# Fitting a minibinder to an SRPBCC family protein

The surface this binder covers is a helical stretch rich in phenylalanine and methionine, together with neighbouring strands and loops that mix aromatic and charged side chains. It belongs to an SRPBCC family protein from Alkaliphilus. Every structure and outcome here is computed, and none comes from an assay.

Target sequence: MKTWTEEIEINAPIETVWKVIDGSEENLKKLDPKIISSKVIEETEKRIGSRYLQEYKEGRKVMEYVVEVKDYVEDNNKKMYKIGFELGDWFDITVKYDLKKIDEDKTHMVYTTTNRPMKFFANIMMRMMGNNSSVVKTHVEKIKKLSET

Starting binder, 93 residues: NVDGFDIELLDSEPVKKEEGGGDVLILRLKLRVKFNGEERPVTIDVYRDEDGNFYLKVESEDPDNPEPEKIYIEFVEEEDIEELEEFVEELAQ

Computed backbone of the complex, before any changes:
């Protein structure tokens, strides 16, 4: 299993940052123009266990996966939201956003992703791929930019 | 968001056993592996030793790195080789 973590300070209120990462189709598309749609399969009262069918464009291919909310915490000074999905039968992916209010106009975000290989050869492939964190850094910087504008 | 995962079979070559002693290369695979925004070629060589045990040599080349990454995986179970063979058959279709 591999884990990537990035931390960033955002010059925006915690509620503004939370809205940018709220997982709605509209806001997902602002973060990633490859996203085509996000449709509700099931929503729960506590958010945990909610599931969404997402589509994204990879070149000329349209890929699908089911996103499930694994954990969710929301209060005035701290917000956290963790999702998980599987890429085929090969990789189990989690994504977690941790927000902490610094003051009325500043938020601290910790963004954590994990990749757990589910097959012998998935583990081999993951070991051969590099540990490049530029994708994660670009993602958190885009959240900052959208939140501050 | 994760950039997804894709594997494409570029070439496969079952290698015929040569007469004589030593380890036998039984399969060479060339794959294009795309994962999390990175894409590179991967070569998997499947060997069988004189005792019938399987092992793998896995290489990945990065054009920005003059030294290829190499992984040697010993004590590979026959079930793992069958998993790889099924995967290759799916890609070839």
């Amino acid at each position: 299993m591999k884990t990537w973590t990035e931390e960033i300070e955002i010059n925006a209120p915690i509620e503004t940052v939370w809205k940018v990462i709220d997982g709605s189709e509209e806001n997902l598309k602002k973060l990633d123009p490859k996203i085509i749609s996000s449709k509700v399969i099931e929503e729960t009262e506590k958010r945990i266990g909610s599931r969404y069918l997402q589509e994204y464009k990879e070149g000329r291919k349209v890929m699908e996966y089911v996103v499930e909310v694994k954990d969710y915490v929301e209060d005035n000074n701290k917000k956290m939201y963790k999702i998980g999905f599987e890429l085929g039968d090969w990789f189990d992916i989690t994504v977690k956003y941790d927000l902490k209010k610094i003051d009325e106009d500043k938020t601290h975000m910790v963004y954590t992703t994990t990749n757990r290989p589910m097959k012998f050869f998935a583990n081999i492939m993951m070991r051969m791929m590099g540990n490049n964190s530029s994708v994660v850094k670009t993602h958190v910087e885009k959240i900052k930019k959208l939140s501050e504008t | 968001n994760v950039d997804g995962f894709d594997i494409e079979l570029l070439d496969s070559e079952p290698v015929k056993k040569e007469e004589g002693g030593g380890d036998v290369l039984i399969l060479r695979l060339k794959l294009r592996v795309k994962f999390n925004g990175e894409e590179r070629p991967v070569t998997i060589d499947v060997y069988r030793d004189e005792d019938g045990n399987f092992y793998l040599k896995v290489e990945s080349e990065d054009p920005d790195n003059p030294e290829p990454e190499k992984i040697y995986i010993e004590f590979v179970e026959e079930e793992d080789i069958e998993e790889l063979e099924e995967f290759v058959e799916e890609l070839a279709q």

Each round mutates the current lead, the best binder so far, beginning with this one. When mutations arrive together, the outcome belongs to the whole set.

## The binder's helix and nearby sheet

What is the verdict on E83Y/L84W: tighter, looser or the same predicted binding? Looser. In the binder's helix, E83 lies against target K119 and L84 against target F121. The variant cannot be placed reliably, so crowding by the larger rings is only a guess. The starting binder stays.

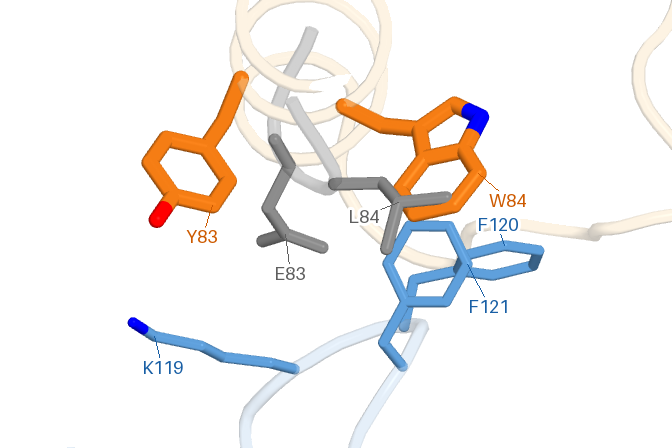
E83Y/L84W overlaid on the earlier pose near target K119, F120 and F121, with old side chains gray, new ones orange and target residues blue. These views use one predicted model apiece and draw its polar contacts as dashes; the text goes by what most predictions agree on, which may be fewer bonds.

Does E83L/F87Y hurt or help predicted binding? It hurts, and is dropped. Binder E83 loses its charge beside target K119, while F87, which rests on target W90, gains a hydroxyl. Either could be costly, but the new pose is too uncertain to tell.

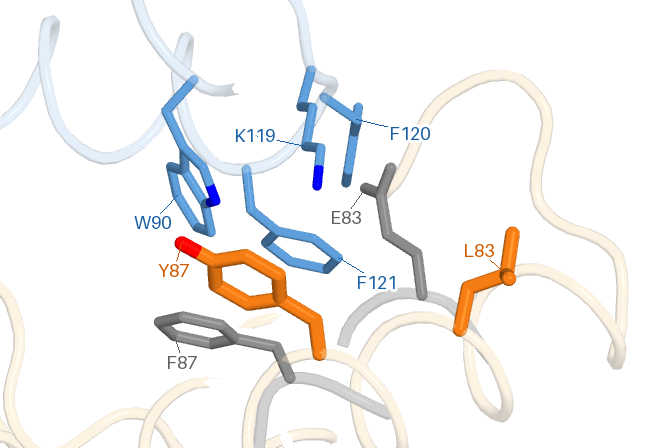
E83L/F87Y overlaid on the earlier pose near target W90, K119 and F121.

Would D6K/L56I make the modelled binding worse or better? Neither, so the current lead stays. D6K reverses a strand 1 charge that pairs with target K61, and L56I reshapes a strand 5 side chain touching target F121. The variant's placement is doubtful, leaving the tie unexplained.

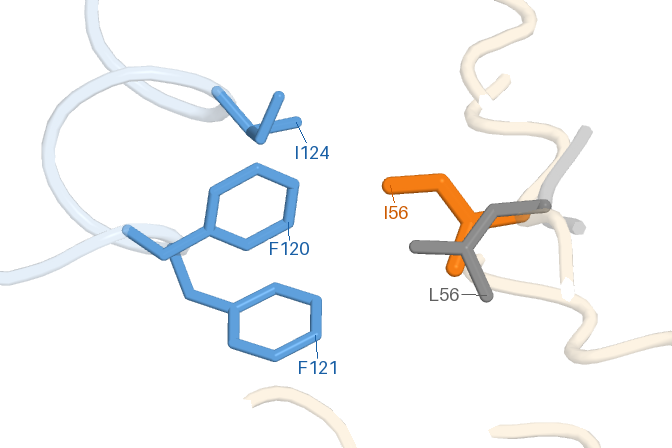
L56I beside target F120, F121 and I124.

Does K70R/F87L give better predicted affinity than the current lead? Yes, and both mutations carry forward. Binder L87 keeps the contact with target W90, perhaps fitting there more easily than a ring. Position 70, in strand 6, has no lasting contact as either lysine or arginine. Elsewhere, binder N1 reaches target H139, and binder I73 leaves target F120.

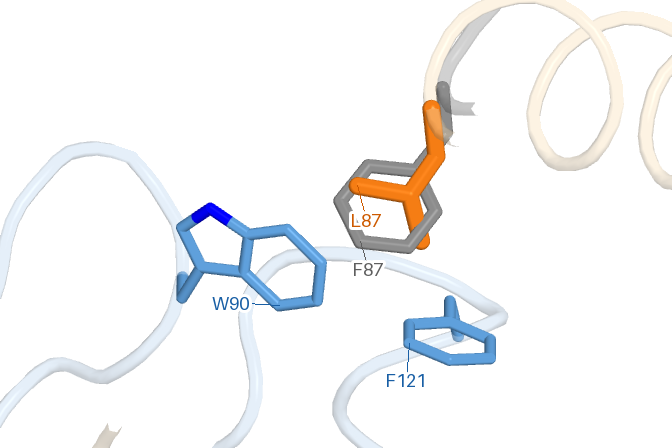
F87L beside target W90 and F121.

## The N-terminal loop and strand 1

True or false: F5L/D6K is predicted to outperform the current lead. False, it falls far short and is discarded. Binder F5 lies against target W90 and F91, and binder D6 forms a salt bridge with target K61. No dependable pose emerges. Since D6K was also part of a tie, suspicion falls mainly on losing the ring.

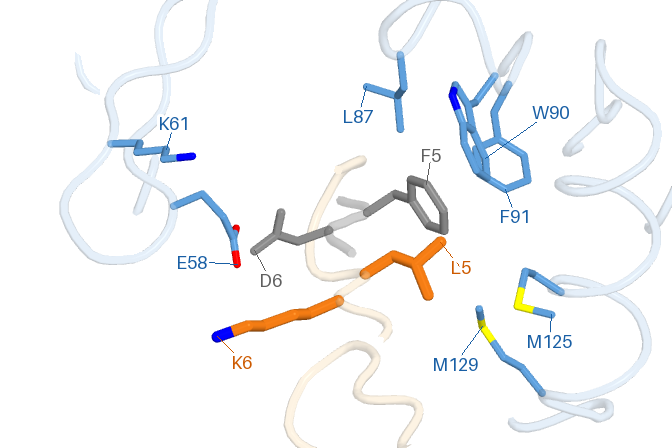
F5L/D6K near target K61, W90 and F91.

How should N1S/D3F/Y72F rank against the current lead in predicted binding? Above it, so it takes over. Binder position 3 trades a salt bridge with target K34 for contact with target W4, I93 and T113, a largely nonpolar patch that plausibly suits a ring. Binder S1 meets target F85, and the backbone hydrogen bond at this position moves from target Y111 to Y65. In strand 6, binder Y72 only grazes target R127, and F72 makes no persistent contact.

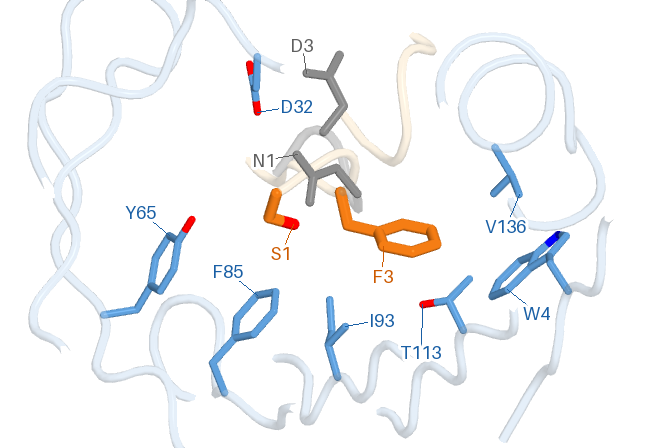
N1S/D3F among target W4, Y65, F85, I93 and T113.

Is binding computed to be tighter, looser or the same with I7F/L56R? Much looser, and the pair is dropped. Binder I7 touches target W90, and binder L56 now touches target F120. The variant's pose is unresolved, though a charged arginine would be an awkward neighbour for those target phenylalanines.

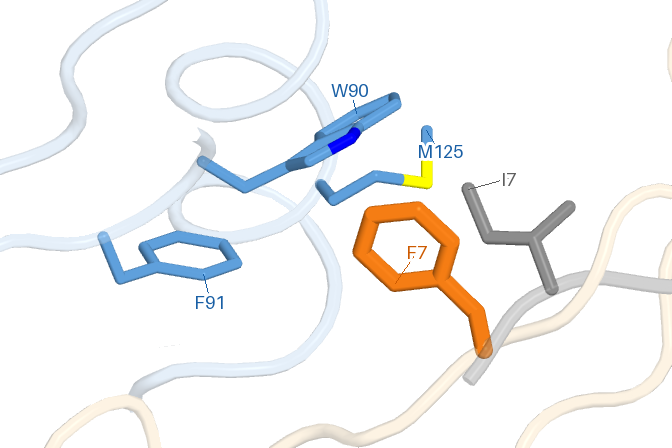
I7F overlaid on the earlier pose near target W90, F91 and M125.

Is F5M/E59L expected to hurt or help binding? It hurts, so neither is kept. Binder M5 holds target F91 and reaches M125 and M126, but gives up W90. A flexible chain may be a poor substitute for a ring among aromatics. In strand 5, binder position 59 only brushes target M128 before and after.

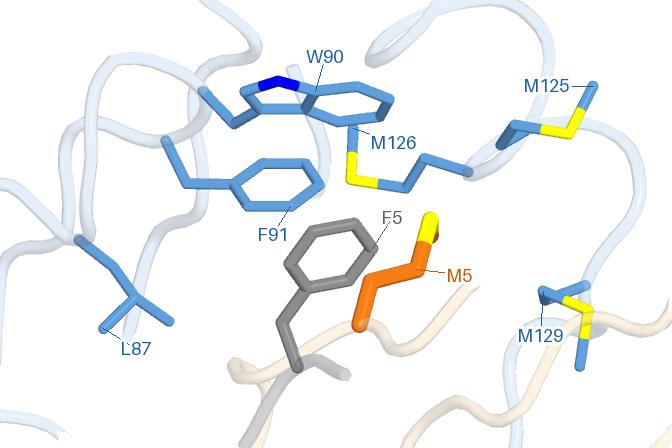
F5M among target W90, F91, M125 and M126.

## Strands 3 and 4 and the adjoining N-terminus

Would F35L/E38V make this a worse or better binder in the model? Better, and it becomes the current lead. In strand 3, binder L35 retains the phenylalanine's partners, target F91, M126 and M129. In strand 4, binder V38 keeps target N132 and adds M129, which should suit a nonpolar neighbour. Binder F3 also shifts from target W4 to F85 and V95, while binder F5 picks up target L87.

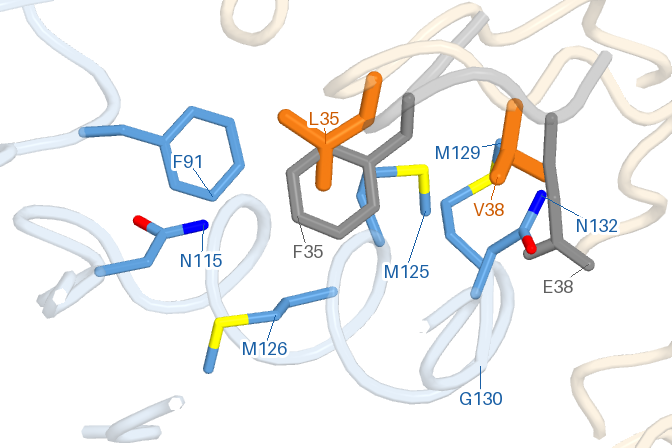
F35L/E38V near target F91, M126, M129 and N132.

Does F3L/F5A improve predicted affinity? No, it is far poorer, and the current lead stays. Binder L3 keeps target I93 and T113 but loses F85 and V95. Binder A5 keeps only target F91, losing L87, W90 and a backbone hydrogen bond to Y56. The smaller side chains probably leave this hydrophobic region underfilled.

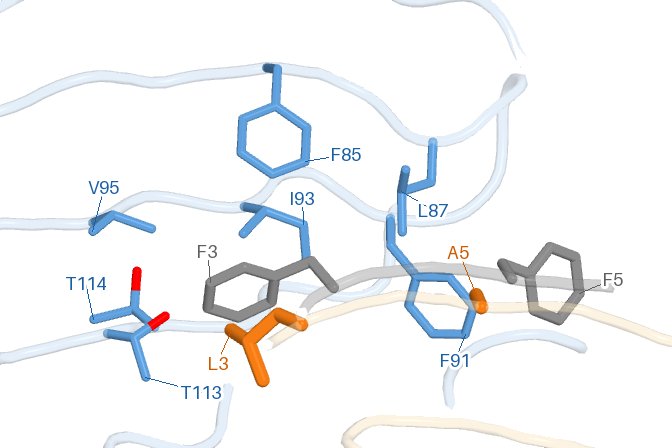
F3L/F5A among target F85, L87, F91, I93 and V95.

True or false: S1A/F5W/G37Y would outperform the current lead in computed binding. False, it underperforms and is set aside. Binder A1, like S1, is only loosely near target D32. Binder W5 adds target M63 but loses the backbone bond to Y56, and loop residue Y37 leans on target K34 and V135. Meanwhile binder F3 slips off target F85 and V95, so added bulk may disturb a neighbour's fit.

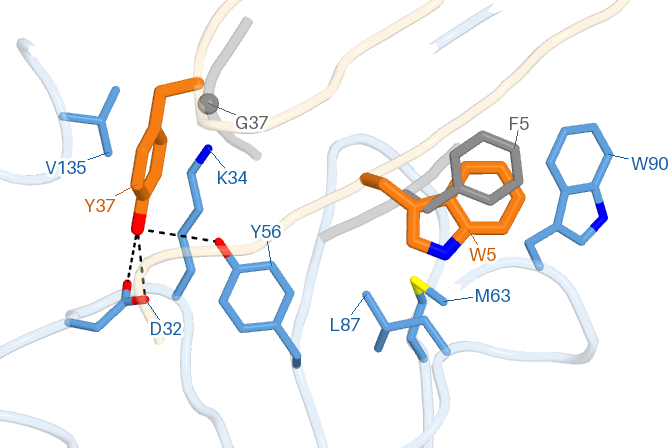
F5W/G37Y near target K34, Y56, M63, W90 and V135.

## Around the target's helical stretch

Where does V76E/L84E rank in predicted binding? Far below the current lead, which stays. Binder V76, in a loop, rests on target F120, and binder L84 on target F121. E76 makes no lasting contact, and E84 merely skims the rings. Carboxylates are costly to pull out of water, and aromatic faces likely offer little in return.

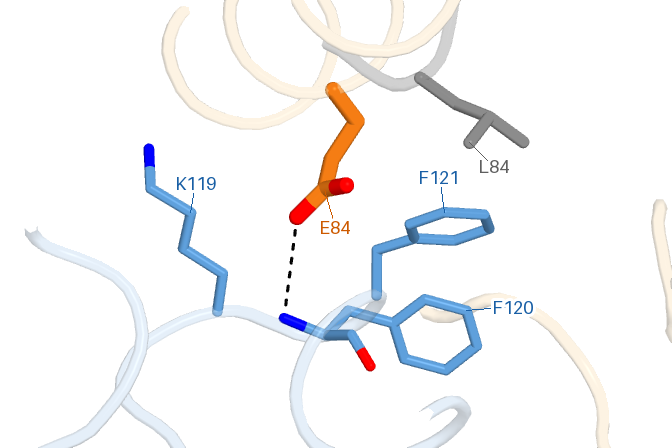
L84E near target K119, F120 and F121, with the old binder overlaid on the new pose.

Does S60L/R70I bring tighter, looser or unchanged binding in the model? Much looser, so it is discarded. Binder S60 and R70, in strands 5 and 6, only graze target M128, and neither replacement holds a contact. The pose shifts, with binder F3 losing target V95 and T113. The local contacts do not explain so large an effect.

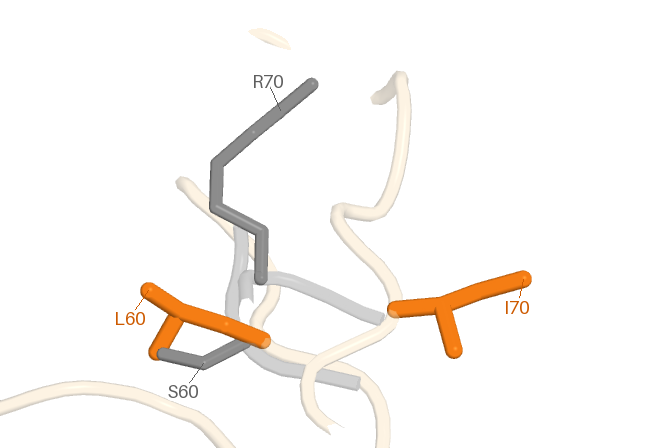
S60L/R70I, with the old binder overlaid on the new pose and no target residue close enough to draw.

Does L35T/L87F hurt or help predicted binding? It hurts badly and is dropped. Binder L35 sits among target F91, M126 and M129, where threonine would be small and polar. L87F restores the earlier ring beside target W90. Without a trustworthy pose, either explanation remains tentative.

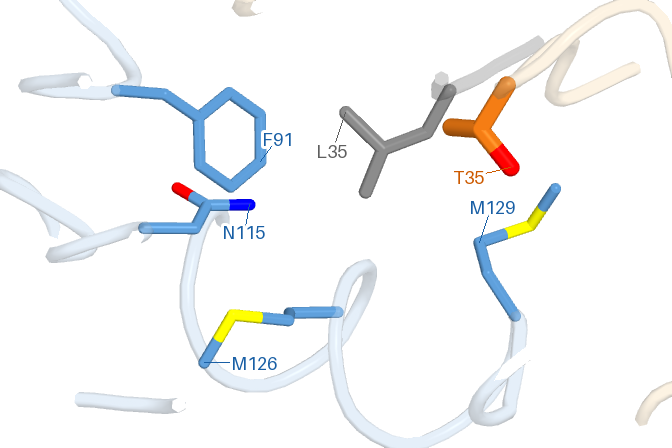
L35T overlaid on the earlier pose near target F91, M126 and M129.

Would D6E/V33A/L56F make computed binding worse or better? Worse, and the current lead stays. Binder E6 loses the salt bridge with target K61 and approaches the like-charged target E58. In strand 3, binder A33 hardly reaches target M125 and M129, which valine covers. Binder F56 keeps target F120 and F121, so the other two mutations are the likelier causes.

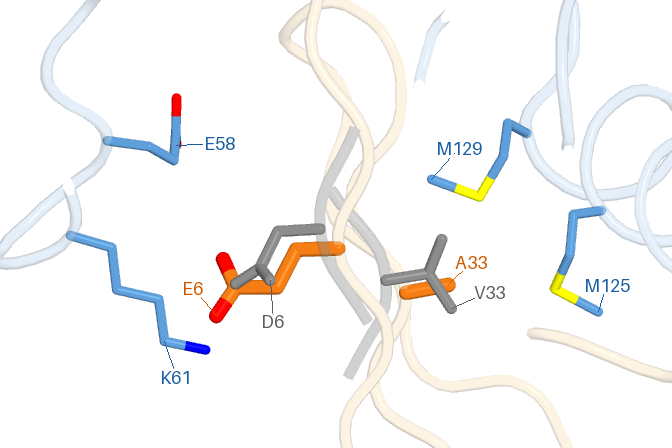
D6E/V33A near target E58, K61, M125 and M129.

Does E74L/D80H give better predicted affinity? Yes, and both are kept. In strand 6, binder position 74 exchanges a salt bridge with target R127 for leucine contacts with target F120 and I124. In the helix, binder H80 touches target F120 as D80 did. Replacing acids beside this nonpolar patch may be worth more than the lost ion pair.

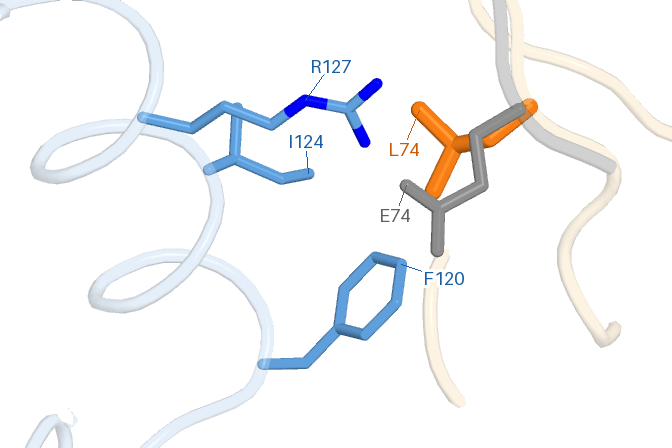
E74L beside target F120, I124 and R127.

True or false: L31F/V38I is predicted to outperform the current lead. True, and it takes over. In strand 3, binder F31 reaches target M125, which leucine does not hold. Binder I38 keeps target M129 and N132, while binder V42 gains target M125 and binder I44 meets target F121. Fuller coverage of the helical surface is a plausible reason.

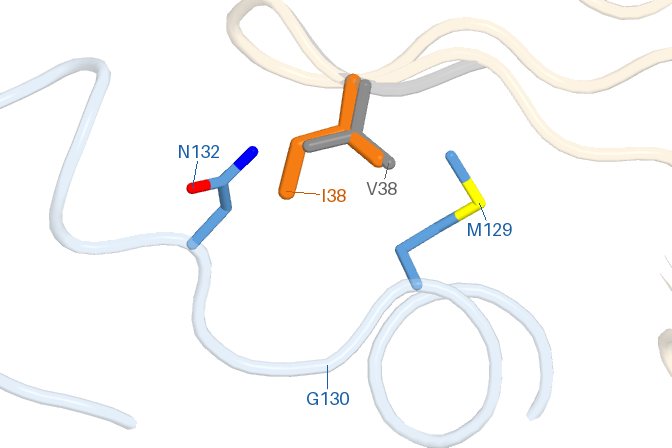
V38I beside target M129, G130 and N132.

How does S1G/L35F/E59H rank in modelled binding? Below the current lead, so it is not adopted. Binder G1 lacks the serine's hydrogen bond to target D32. Binder F35 keeps target F91 and M129 but misses M126, and binder F31 loses target M125, suggesting that a ring at 35 fits less comfortably. Binder position 59 still only brushes target M128.

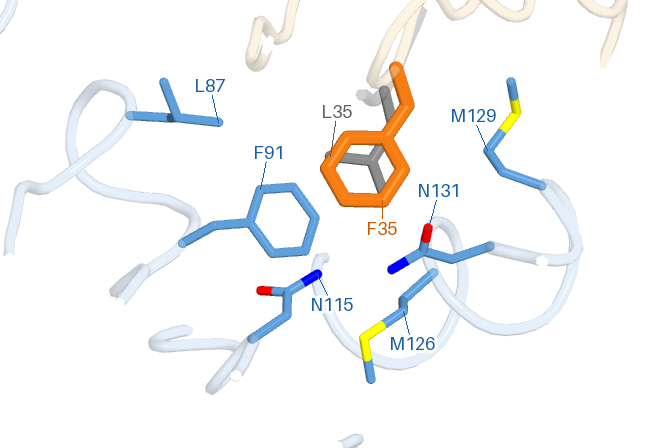
L35F among target F91, M126 and M129.

## What this target wants

The best design overall comes from the L31F/V38I round. It is predicted to bind far better than the start, and its modelled interface is confident.

Final binder: SVFGFDIELLDSEPVKKEEGGGDVLILRLKFRVKLNGIERPVTIDVYRDEDGNFYLKVESEDPDNPEPERIFILFVEEEHIEELEELVEELAQ

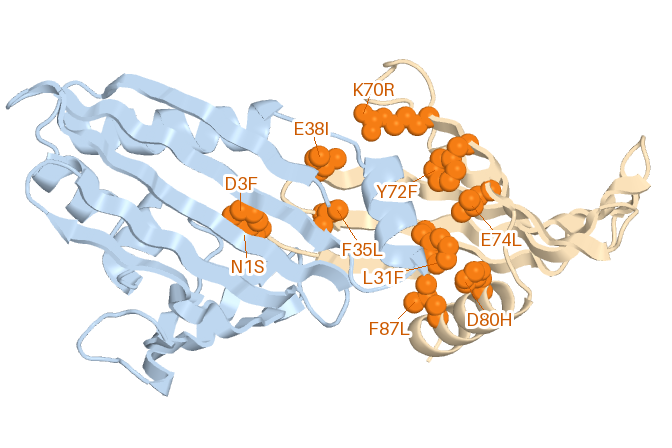
The final complex, with the target pale blue, the binder pale orange and side chains that differ from the start as orange spheres.

The predictions favor phenylalanine at binder positions 3 and 5: F3 against target F85, I93, V95 and T113, and F5 against target L87, W90 and F91. Every variant replacing F5 ranks lower, though each carries other mutations too. At the edge, binder S1 hydrogen-bonds to target D32 and binder D6 pairs with target K61, although the tie involving D6K leaves that salt bridge's value uncertain.

Over the target's M125, M126 and M129, the models favor the nonpolar binder residues F31, V33, L35 and I38. Around target F120, F121 and I124, they favor binder L56, L74, V76 and L84, with H80 alongside. Binder L87 covers target W90, and binder R70 and F72 end up against target M128.

The predictions argue against shrinking the binder's side chains at 3, 5 or 33, placing charges at 56, 76 or 84, or using rings at 35 or 87 where leucine fits. Because no mutation is tested alone, each of these preferences is an inference from combinations.